# Mutating a nanobody against a HicB-like antitoxin

Our target is a HicB-like antitoxin domain-containing protein from Bacillota.

Target sequence: MQKLFYPAIFHKAEEGGFWITFPDIPECMTQGDDMQQSYEMAVEALGLALASREEEKQEIPAPSEPCKFKVSDDEFCVVIEFDMLAYKKRTNSKAVKKTLSIPEWLNEEASALGINFSQVLQEALMQKVGIK

Starting nanobody: QVQLQESGGGLVQAGGSLRLSCAASGRIDSIINSGWYRQAPGKERELVATIGIYDTTYYADSVRGRFTIARDNAKNTVYLQMNSLNPEDTAVYYCNALARLRDGSYIDEYWGQGTQVTVSS

The predicted pose of the binder on its target:
């Protein structure tokens, strides 16, 4: 089973929003402007930190129990799910060439702006297949 | 307001050791995370080591096994013991802390001004 559930501590930040820390993964810190963004940032930061550790062949710590952490009145614990397999599928780096046609005017405009066609295509395809 | 002051930098021969200290002063209630970053000329600042509130640690791959981070909560000080130094460790080292002030319930991030470490071959 590749799903892991790490406790995160949400700390109220001055001027609103939260700083987020992970007791098991001290390098994993992030900040969000409100509850929704803070949760999204926590999910992304956890994924990046764990994937980075795996790439560098560092230990992936076992998640701590959420109830073991003492929190202040301005803090609370949120359990964050991480699925290494889903993360790897979303971020697979093996490239495949595809030959495509686009209107000449669009090619000229996008090239003039320095747009990376491969990157734009990948982002659009990931959205269409339902991968965040 | 919190101030972080690094000390212990300097010039050292390859294979040598240095111990950096980062003392936090001000109206501090608690320090949640502390860490060391470094920036060599012409490079981006990179994370070196982190220690969390429950003493969990992280080390960048380039320093793992050679550097040790530790802290003394009574003195609000974090240390970086650097052993087996090589010229590639030459950089300005910055202390970082995520801390709560005594007169507030909120958390903020603080940085030191940096200390130079130079390792000669």
């Amino acid at each position: 089973m590749q799903k892991l559930f790490y406790p995160a501590i949400f700390h109220k930040a001055e001027e609103g929003g939260f700083w987020i820390t992970f007791p098991d993964i001290p390098e994993c810190m992030t900040q969000g402007d409100d509850m929704q963004q803070s949760y999204e940032m926590a999910v992304e930061a956890l994924g990046l930190a764990l994937a980075s550790r795996e790439e560098e062949k560092q230990e992936i710590p076992a998640p701590s129990e959420p109830c073991k952490f003492k929190v202040s009145d301005d803090e609370f614990c949120v359990v964050i799910e991480f699925d290494m397999l889903a993360y790897k599928k979303r971020t697979n780096s093996k490239a495949v060439k595809k030959t495509l046609s686009i209107p000449e005017w669009l090619n000229e405009e996008a090239s003039a702006l320095g747009i990376n066609f491969s990157q734009v295509l990948q982002e659009a395809l990931m959205q269409k297949v339902g991968i965040k | 307001q919190v101030q972080l002051q690094e000390s212990g930098g300097g010039l050292v021969q390859a294979g040598g050791s240095l111990r950096l200290s980062c003392a936090a002063s001000g109206r501090i209630d608690s320090i949640i995370n502390s860490g060391w970053y470094r920036q060599a000329p012409g490079k981006e600042r990179e994370l070196v080591a982190t220690i969390g509130i429950y003493d969990t640690t992280y080390y960048a791959d380039s320093v793992r096994g050679r550097f040790t981070i530790a802290r003394d909560n009574a003195k609000n000080t974090v240390y970086l013991q650097m052993n087996s130094l090589n010229p590639e460790d030459t950089a300005v080292y910055y202390c970082n802390a995520l801390a709560r002030l005594r007169d507030g319930s909120y958390i903020d991030e603080y940085w030191g001004q940096g200390t130079q470490v130079t390792v000669s071959s």

Every structure and outcome here is computed, and none has been tested in the laboratory.

## Where the binder meets target Lys12–Glu14 and Pro23–Glu27

Numbering sequentially along each chain, we begin with p.Thr50Val in the binder's CDR2 and p.Tyr106Asn in its CDR3. Predicted binding is far weaker than for the parent, our best design so far. In the parent, Thr50 rests on target Pro26 and Glu27, and Tyr106 lies along target Lys12, Ala13 and Glu14. The mutant cannot be placed reliably, so we have no new contacts to inspect.

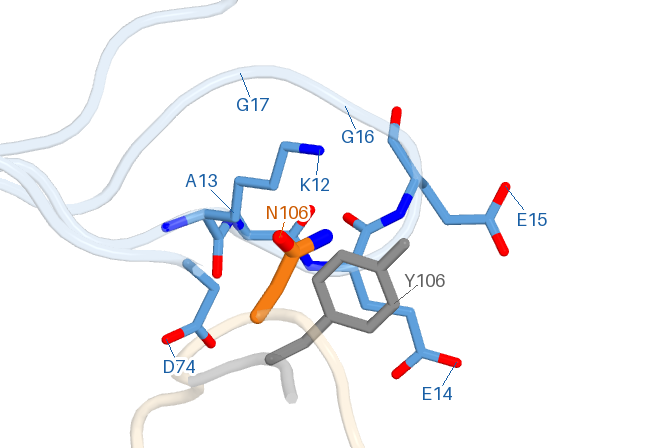
Here p.Tyr106Asn is laid onto the parent's pose, with the old side chain gray, the new one orange, and target residues including Lys12, Ala13 and Glu14 blue. Each close-up shows one of several predicted models, with close polar atoms joined by dashes; the text goes by what most predictions agree on, which may be fewer bonds.

Next come p.Thr56Phe and p.Tyr106Glu, which are strongly disfavored by the calculation. Binder Thr56 hydrogen-bonds to the backbone of target Pro23, as a phenyl ring cannot, and the new glutamate might repel target Glu14. Without a trustworthy pose, both explanations remain guesses.

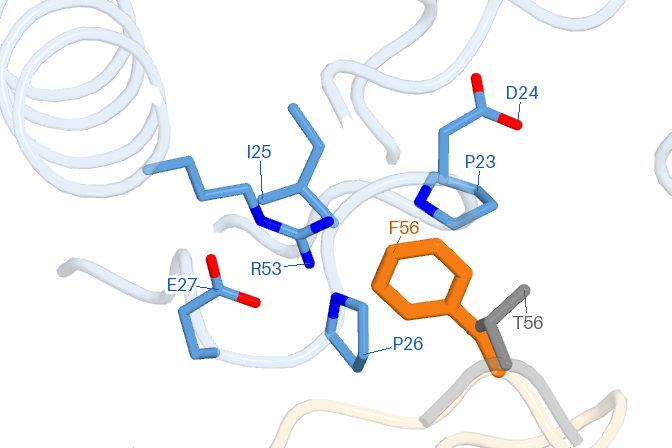
We see p.Thr56Phe on the parent's pose, near target Pro23 and Pro26.

With p.Tyr106Leu and p.Glu109Phe, predicted affinity decreases. The binder now sits differently: position 106 leaves target Lys12–Glu14 and just grazes Gln36, while position 109 trades target Trp19 for Met35 and Phe76. We keep the parent.

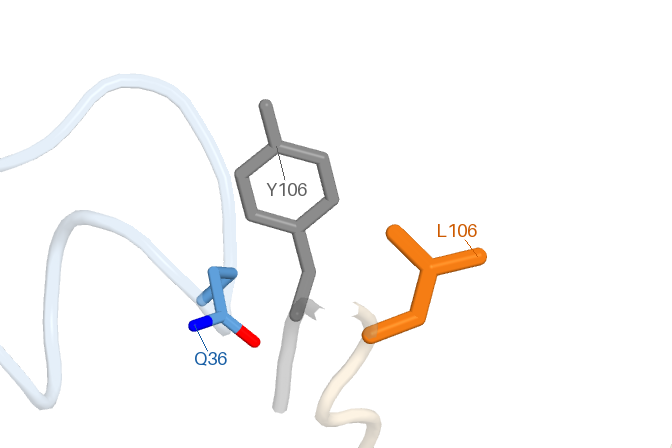
The old binder is laid onto the new pose to show p.Tyr106Leu beside target Gln36.

What about p.Tyr59Asp with p.Ser105His? Predicted binding is essentially unchanged. Binder position 59 bonds to target Gln58 through its backbone, which may explain its tolerance. His105 adds a hydrogen bond to target Asp74, and binder Tyr58 gains one to target Glu56, yet these bring no net benefit, so the parent stays.

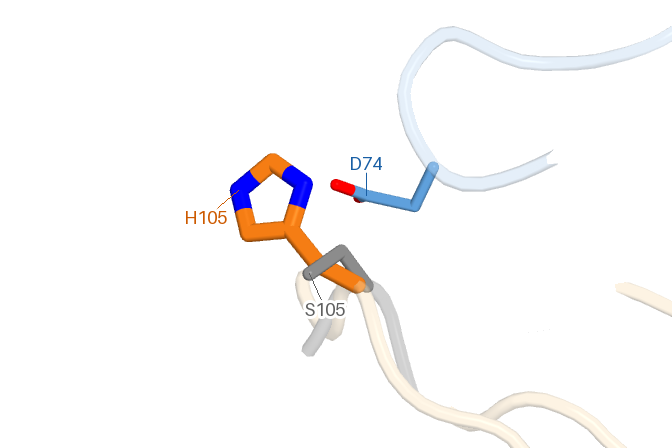
This is p.Ser105His next to target Asp74.

The pair p.Tyr54Ile and p.Ile107Ala is computed to be very unfavorable. In the parent, Tyr54 touches target Pro23 and Phe69, while Ile107 covers target His11 and Trp19 and pairs its backbone with Lys12. Both side chains shrink, but no dependable pose emerges, and we cannot blame either mutation individually.

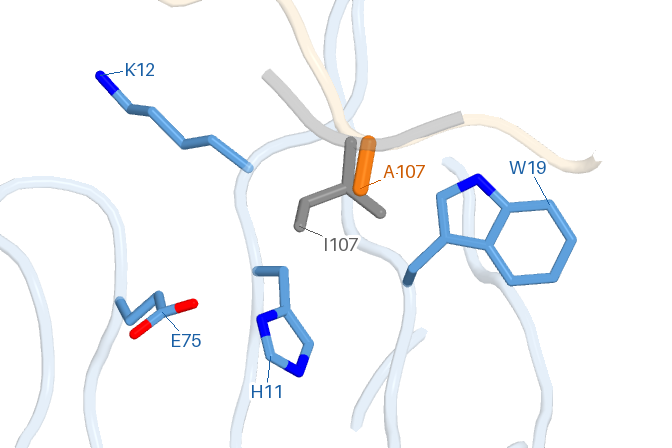
Laid onto the parent's pose, p.Ile107Ala appears with target His11, Lys12 and Trp19.

## CDR2 and its neighboring loops

Now take p.Tyr54Thr, p.Thr56Ala, p.Tyr58Lys and p.Tyr106Phe together. By the score, this mutant is level with the parent, which we retain. Ala56 loses the hydrogen bond to target Pro23, but Thr54 supplies one. Lys58 keeps contact with target Glu27 and forms a salt bridge with Glu56, and Phe106 covers the same residues as tyrosine did. Gains and losses may simply cancel.

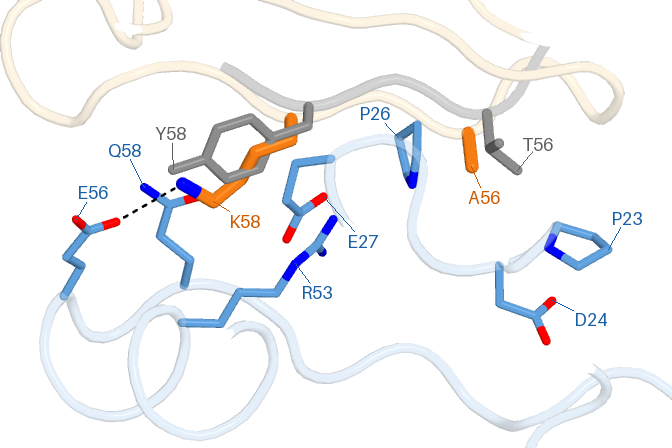
Here are p.Tyr58Lys and p.Thr56Ala among target Pro23, Pro26, Glu27 and Glu56.

Combining p.Ile32Leu in CDR1 with p.Thr57Pro gives weaker predicted binding. Leu32 still touches target His11, and binder position 57 hardly reaches the target before or after. But notice that binder Thr56 loses its bond to target Pro23, perhaps because the neighboring proline constrains the backbone.

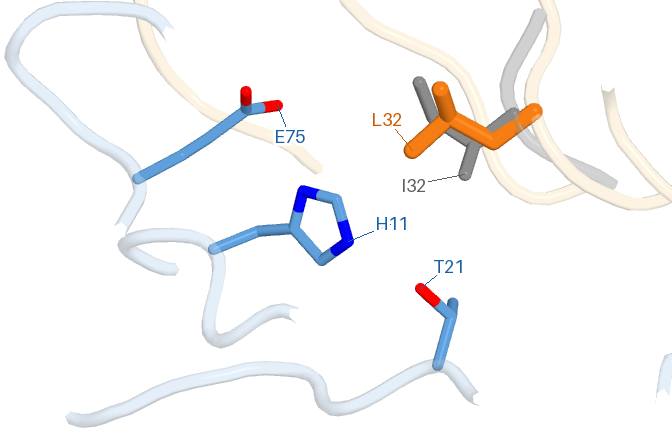
This view shows p.Ile32Leu with target His11, Thr21 and Glu75.

The mutant carrying p.Tyr58Leu and p.Ile107Gln is far inferior by the score. It removes the ring lying against target Glu27 and puts a polar amide where isoleucine meets target His11 and Trp19. Either could hurt, but the pose is too uncertain to tell.

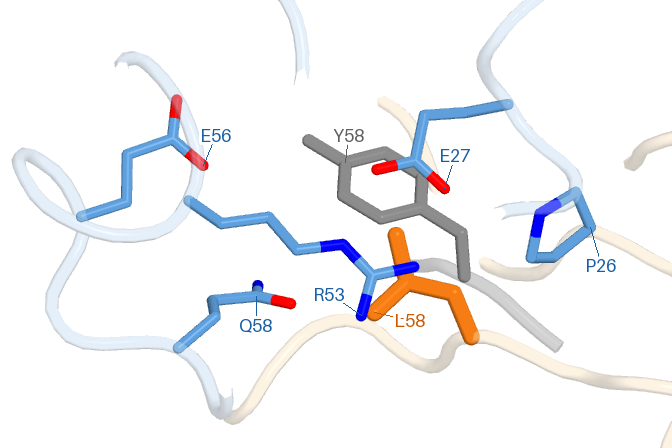
We see p.Tyr58Leu near target Glu27, Arg53, Glu56 and Gln58.

With p.Tyr54Ile, p.Thr56Ser, p.Tyr106Arg and p.Ile107Ala, predicted affinity increases, and this mutant becomes the parent. Ile54 keeps the contacts with target Pro23 and Phe69, Ser56 preserves the bond to Pro23, and Arg106 still lies along target Lys12–Glu14. Ala107 gives up target His11 and Trp19, but its backbone now bonds to Glu14 as well as Lys12. Binder Asp108 also escapes a close approach to the like charge of target Glu14.

Remember that p.Tyr54Ile and p.Ile107Ala fare very badly as a pair. Their effect evidently depends on the accompanying mutations, which may let CDR3 settle more closely against the target's backbone.

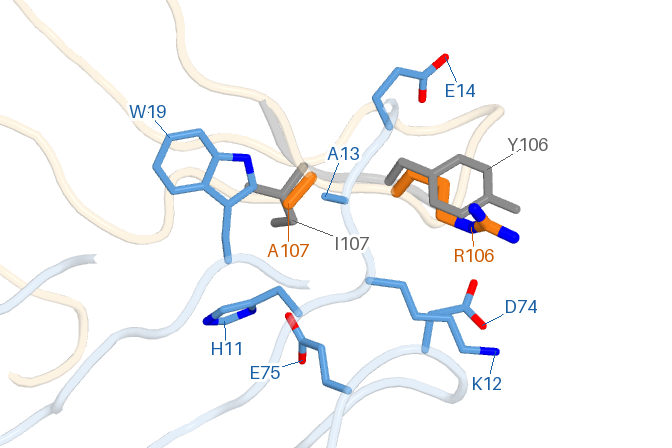
Both p.Ile107Ala and p.Tyr106Arg appear along target His11–Glu14 and Trp19.

## The target's strands and acidic residues

On this parent, p.Thr50Met, p.Arg100Tyr, p.Ser105Arg and p.Ala107Met are heavily disfavored by the calculation. The mutations remove the arginine that forms a salt bridge with target Glu75, replace a serine now bonded to target Asp74, and enlarge two other small interface residues. Lost charge pairing and crowding are plausible causes, though we have no reliable pose to check.

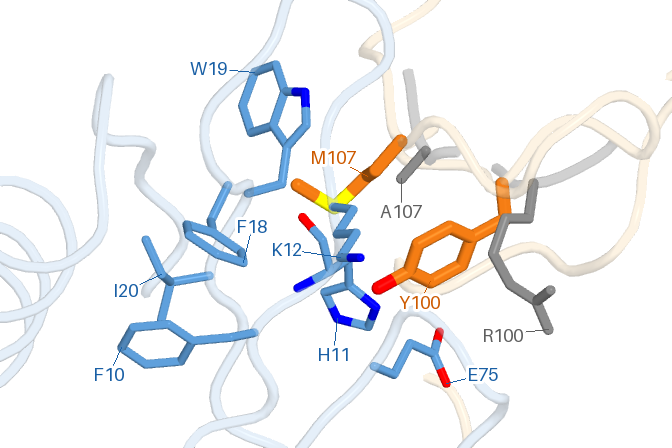
Here p.Ala107Met and p.Arg100Tyr are laid onto the parent's pose, near target His11, Trp19 and Glu75.

Next, p.Ile53Glu with p.Ser105Gly is computed to be favorable, and we carry both forward. Binder position 53 exchanges a nonpolar contact with target Pro23 for a hydrogen bond to Thr21, whose hydroxyl suits a carboxylate. Gly105 largely lets go of target Asp74, while binder Thr50 gains a bond to the backbone of target Glu27, and binder Tyr58 reaches target Arg53. These gains presumably outweigh the losses.

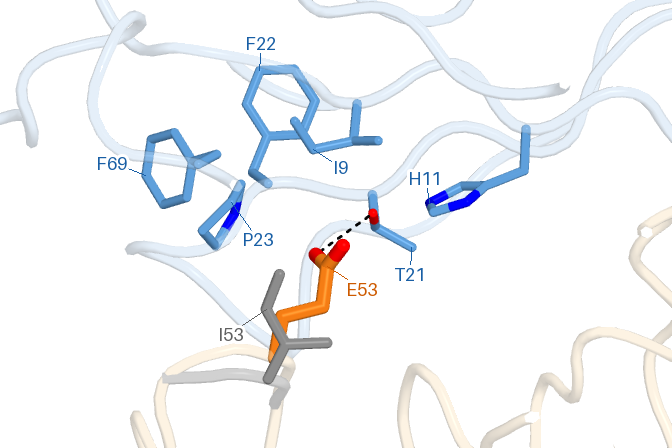
This is p.Ile53Glu beside target Thr21, Pro23 and Phe69.

Predicted affinity decreases with p.Leu98Val and p.Arg106Asn. Val98 still touches target Met29 but no longer reaches Trp19. Asn106 loses contact with target Lys12, along with the parent's hydrogen bond to the Ala13 backbone. Both replacements seem too short, and new contacts elsewhere do not compensate.

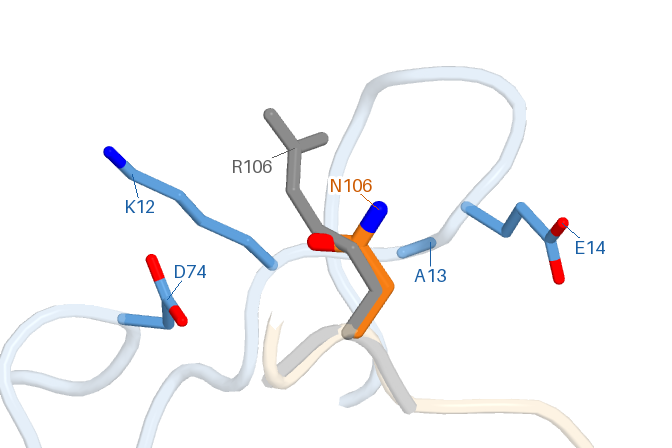
We see p.Arg106Asn against target Lys12, Ala13 and Glu14.

For p.Ser34Ala with p.Asp108Ala, predicted binding is stronger, so both join the parent. Binder position 34 has no consistent target contact in either form. Asp108, however, presses against target Glu14 and sits near the negative charge of Glu15, whereas alanine only brushes Glu14 and Trp19. Relief of repulsion is a reasonable inference, although an indirect contribution from Ala34 remains possible.

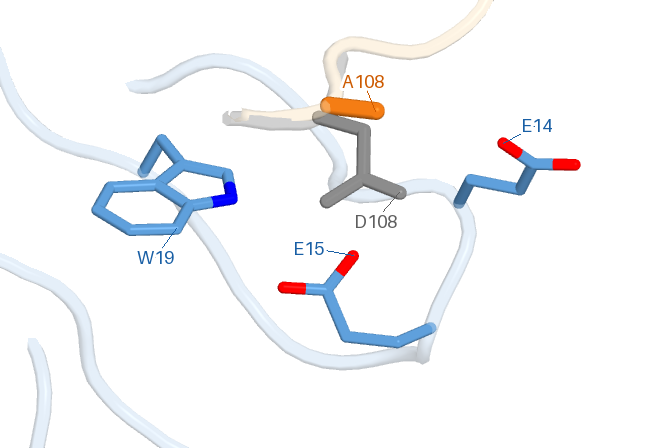
Here is p.Asp108Ala with target Glu14, Glu15 and Trp19.

## Around target His11 and Glu75

Now consider p.Thr57Glu, p.Leu98Phe, p.Arg100Tyr and p.Glu109Arg. Predicted affinity decreases sharply. Glu57 stays peripheral, Arg109 retains target Trp19, and Phe98 even adds contacts with target His11 and Thr21. But Tyr100 offers target Glu75 a hydrogen bond in place of a salt bridge, and the bonds from binder Ala107 to target Lys12 and binder Tyr58 to target Glu56 disappear. Extra packing apparently cannot repay these losses.

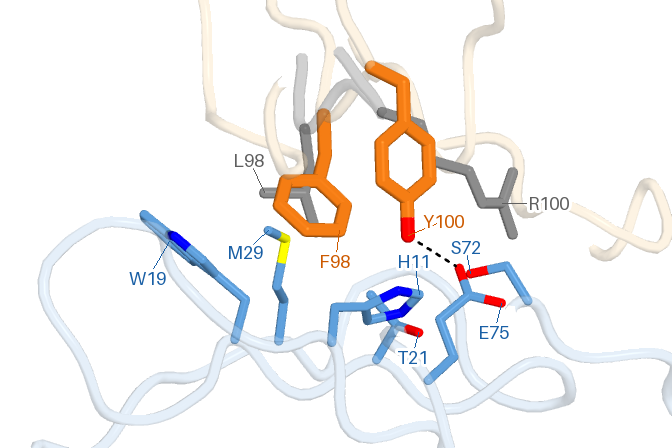
This view places p.Leu98Phe and p.Arg100Tyr among target His11, Trp19, Met29 and Glu75.

The combination of p.Thr57Val and p.Ala107Asp is markedly inferior by the score. Val57 remains at the margin. Asp107 keeps both backbone bonds and adds a hydrogen bond to target His11, but it brings negative charge close to target Glu75, which is probably costly. Binder Arg106 also loses its bond to target Ala13.

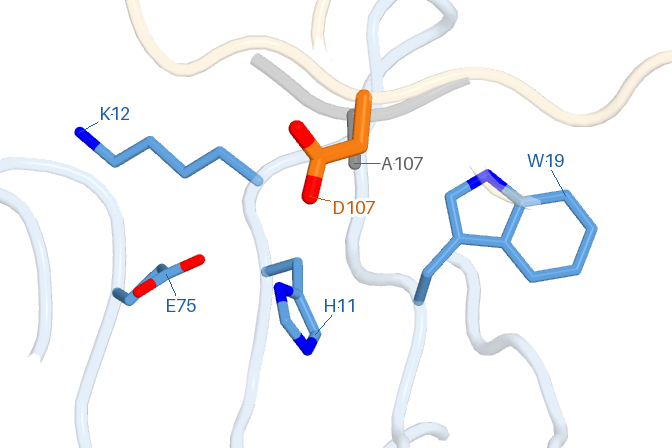
We see p.Ala107Asp near target His11, Lys12 and Glu75.

With p.Ile32Asp and p.Thr50His, the mutant is disfavored by the calculation. Asp32 keeps contact with target His11 but again puts a carboxylate near Glu75. His50 still rests on target Pro26 and Glu27, without threonine's bond to the Glu27 backbone, and CDR3 loses interactions with target Ala13 and Glu14. Either mutation could be responsible.

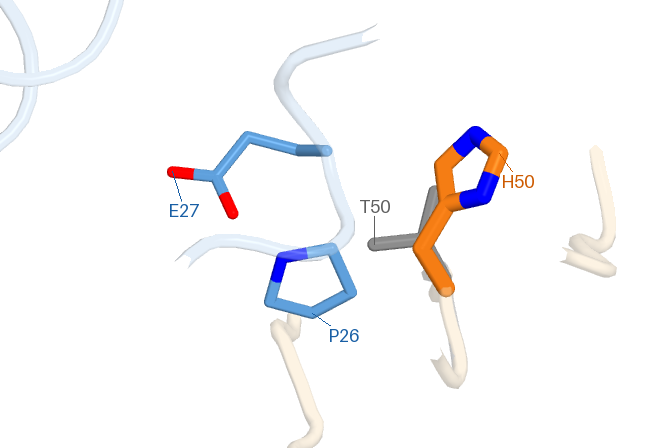
This is p.Thr50His beside target Pro26 and Glu27.

## The whole interface

The best design carries p.Ser34Ala, p.Ile53Glu, p.Tyr54Ile, p.Thr56Ser, p.Ser105Gly, p.Tyr106Arg, p.Ile107Ala and p.Asp108Ala. Its interface is modelled with confidence, and its predicted binding is far stronger than the starting nanobody's.

Final sequence: QVQLQESGGGLVQAGGSLRLSCAASGRIDSIINAGWYRQAPGKERELVATIGEIDSTYYADSVRGRFTIARDNAKNTVYLQMNSLNPEDTAVYYCNALARLRDGGRAAEYWGQGTQVTVSS

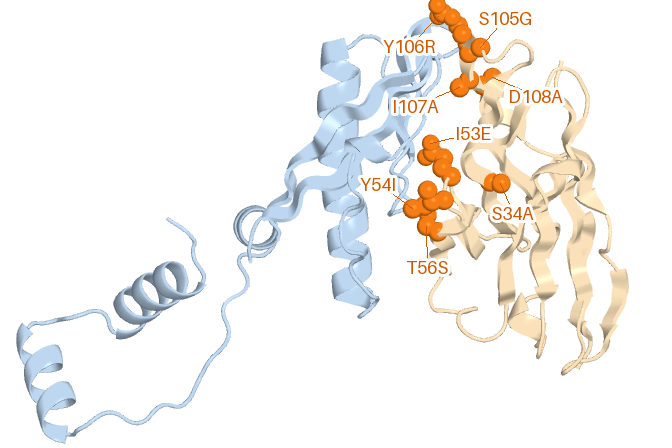
The final complex shows the target in pale blue, the binder in pale orange, and the mutated side chains as orange spheres.

So what does this target want? Because the mutations come in groups, our answers are inferences. In CDR3, the predictions favor backbone pairing with target Lys12 and Glu14, seen with a small Ala107 beside a long Arg106. They also favor Leu98 spanning target Trp19 and Met29, a positive Arg100 facing target Glu75, and a small neutral residue at 108.

In the binder's other loops, they favor nonpolar residues at 32, against target His11, and at 54, against target Pro23 and Phe69. Small hydroxyl side chains at 50 and 56 bond to the target's backbone, Glu53 bonds to target Thr21, and Tyr58 reaches target Glu56.

The predictions argue against acidic side chains at binder positions 32, 107 and 108, near the target's glutamates, and against trading the salt bridge or backbone hydrogen bonds for extra bulk.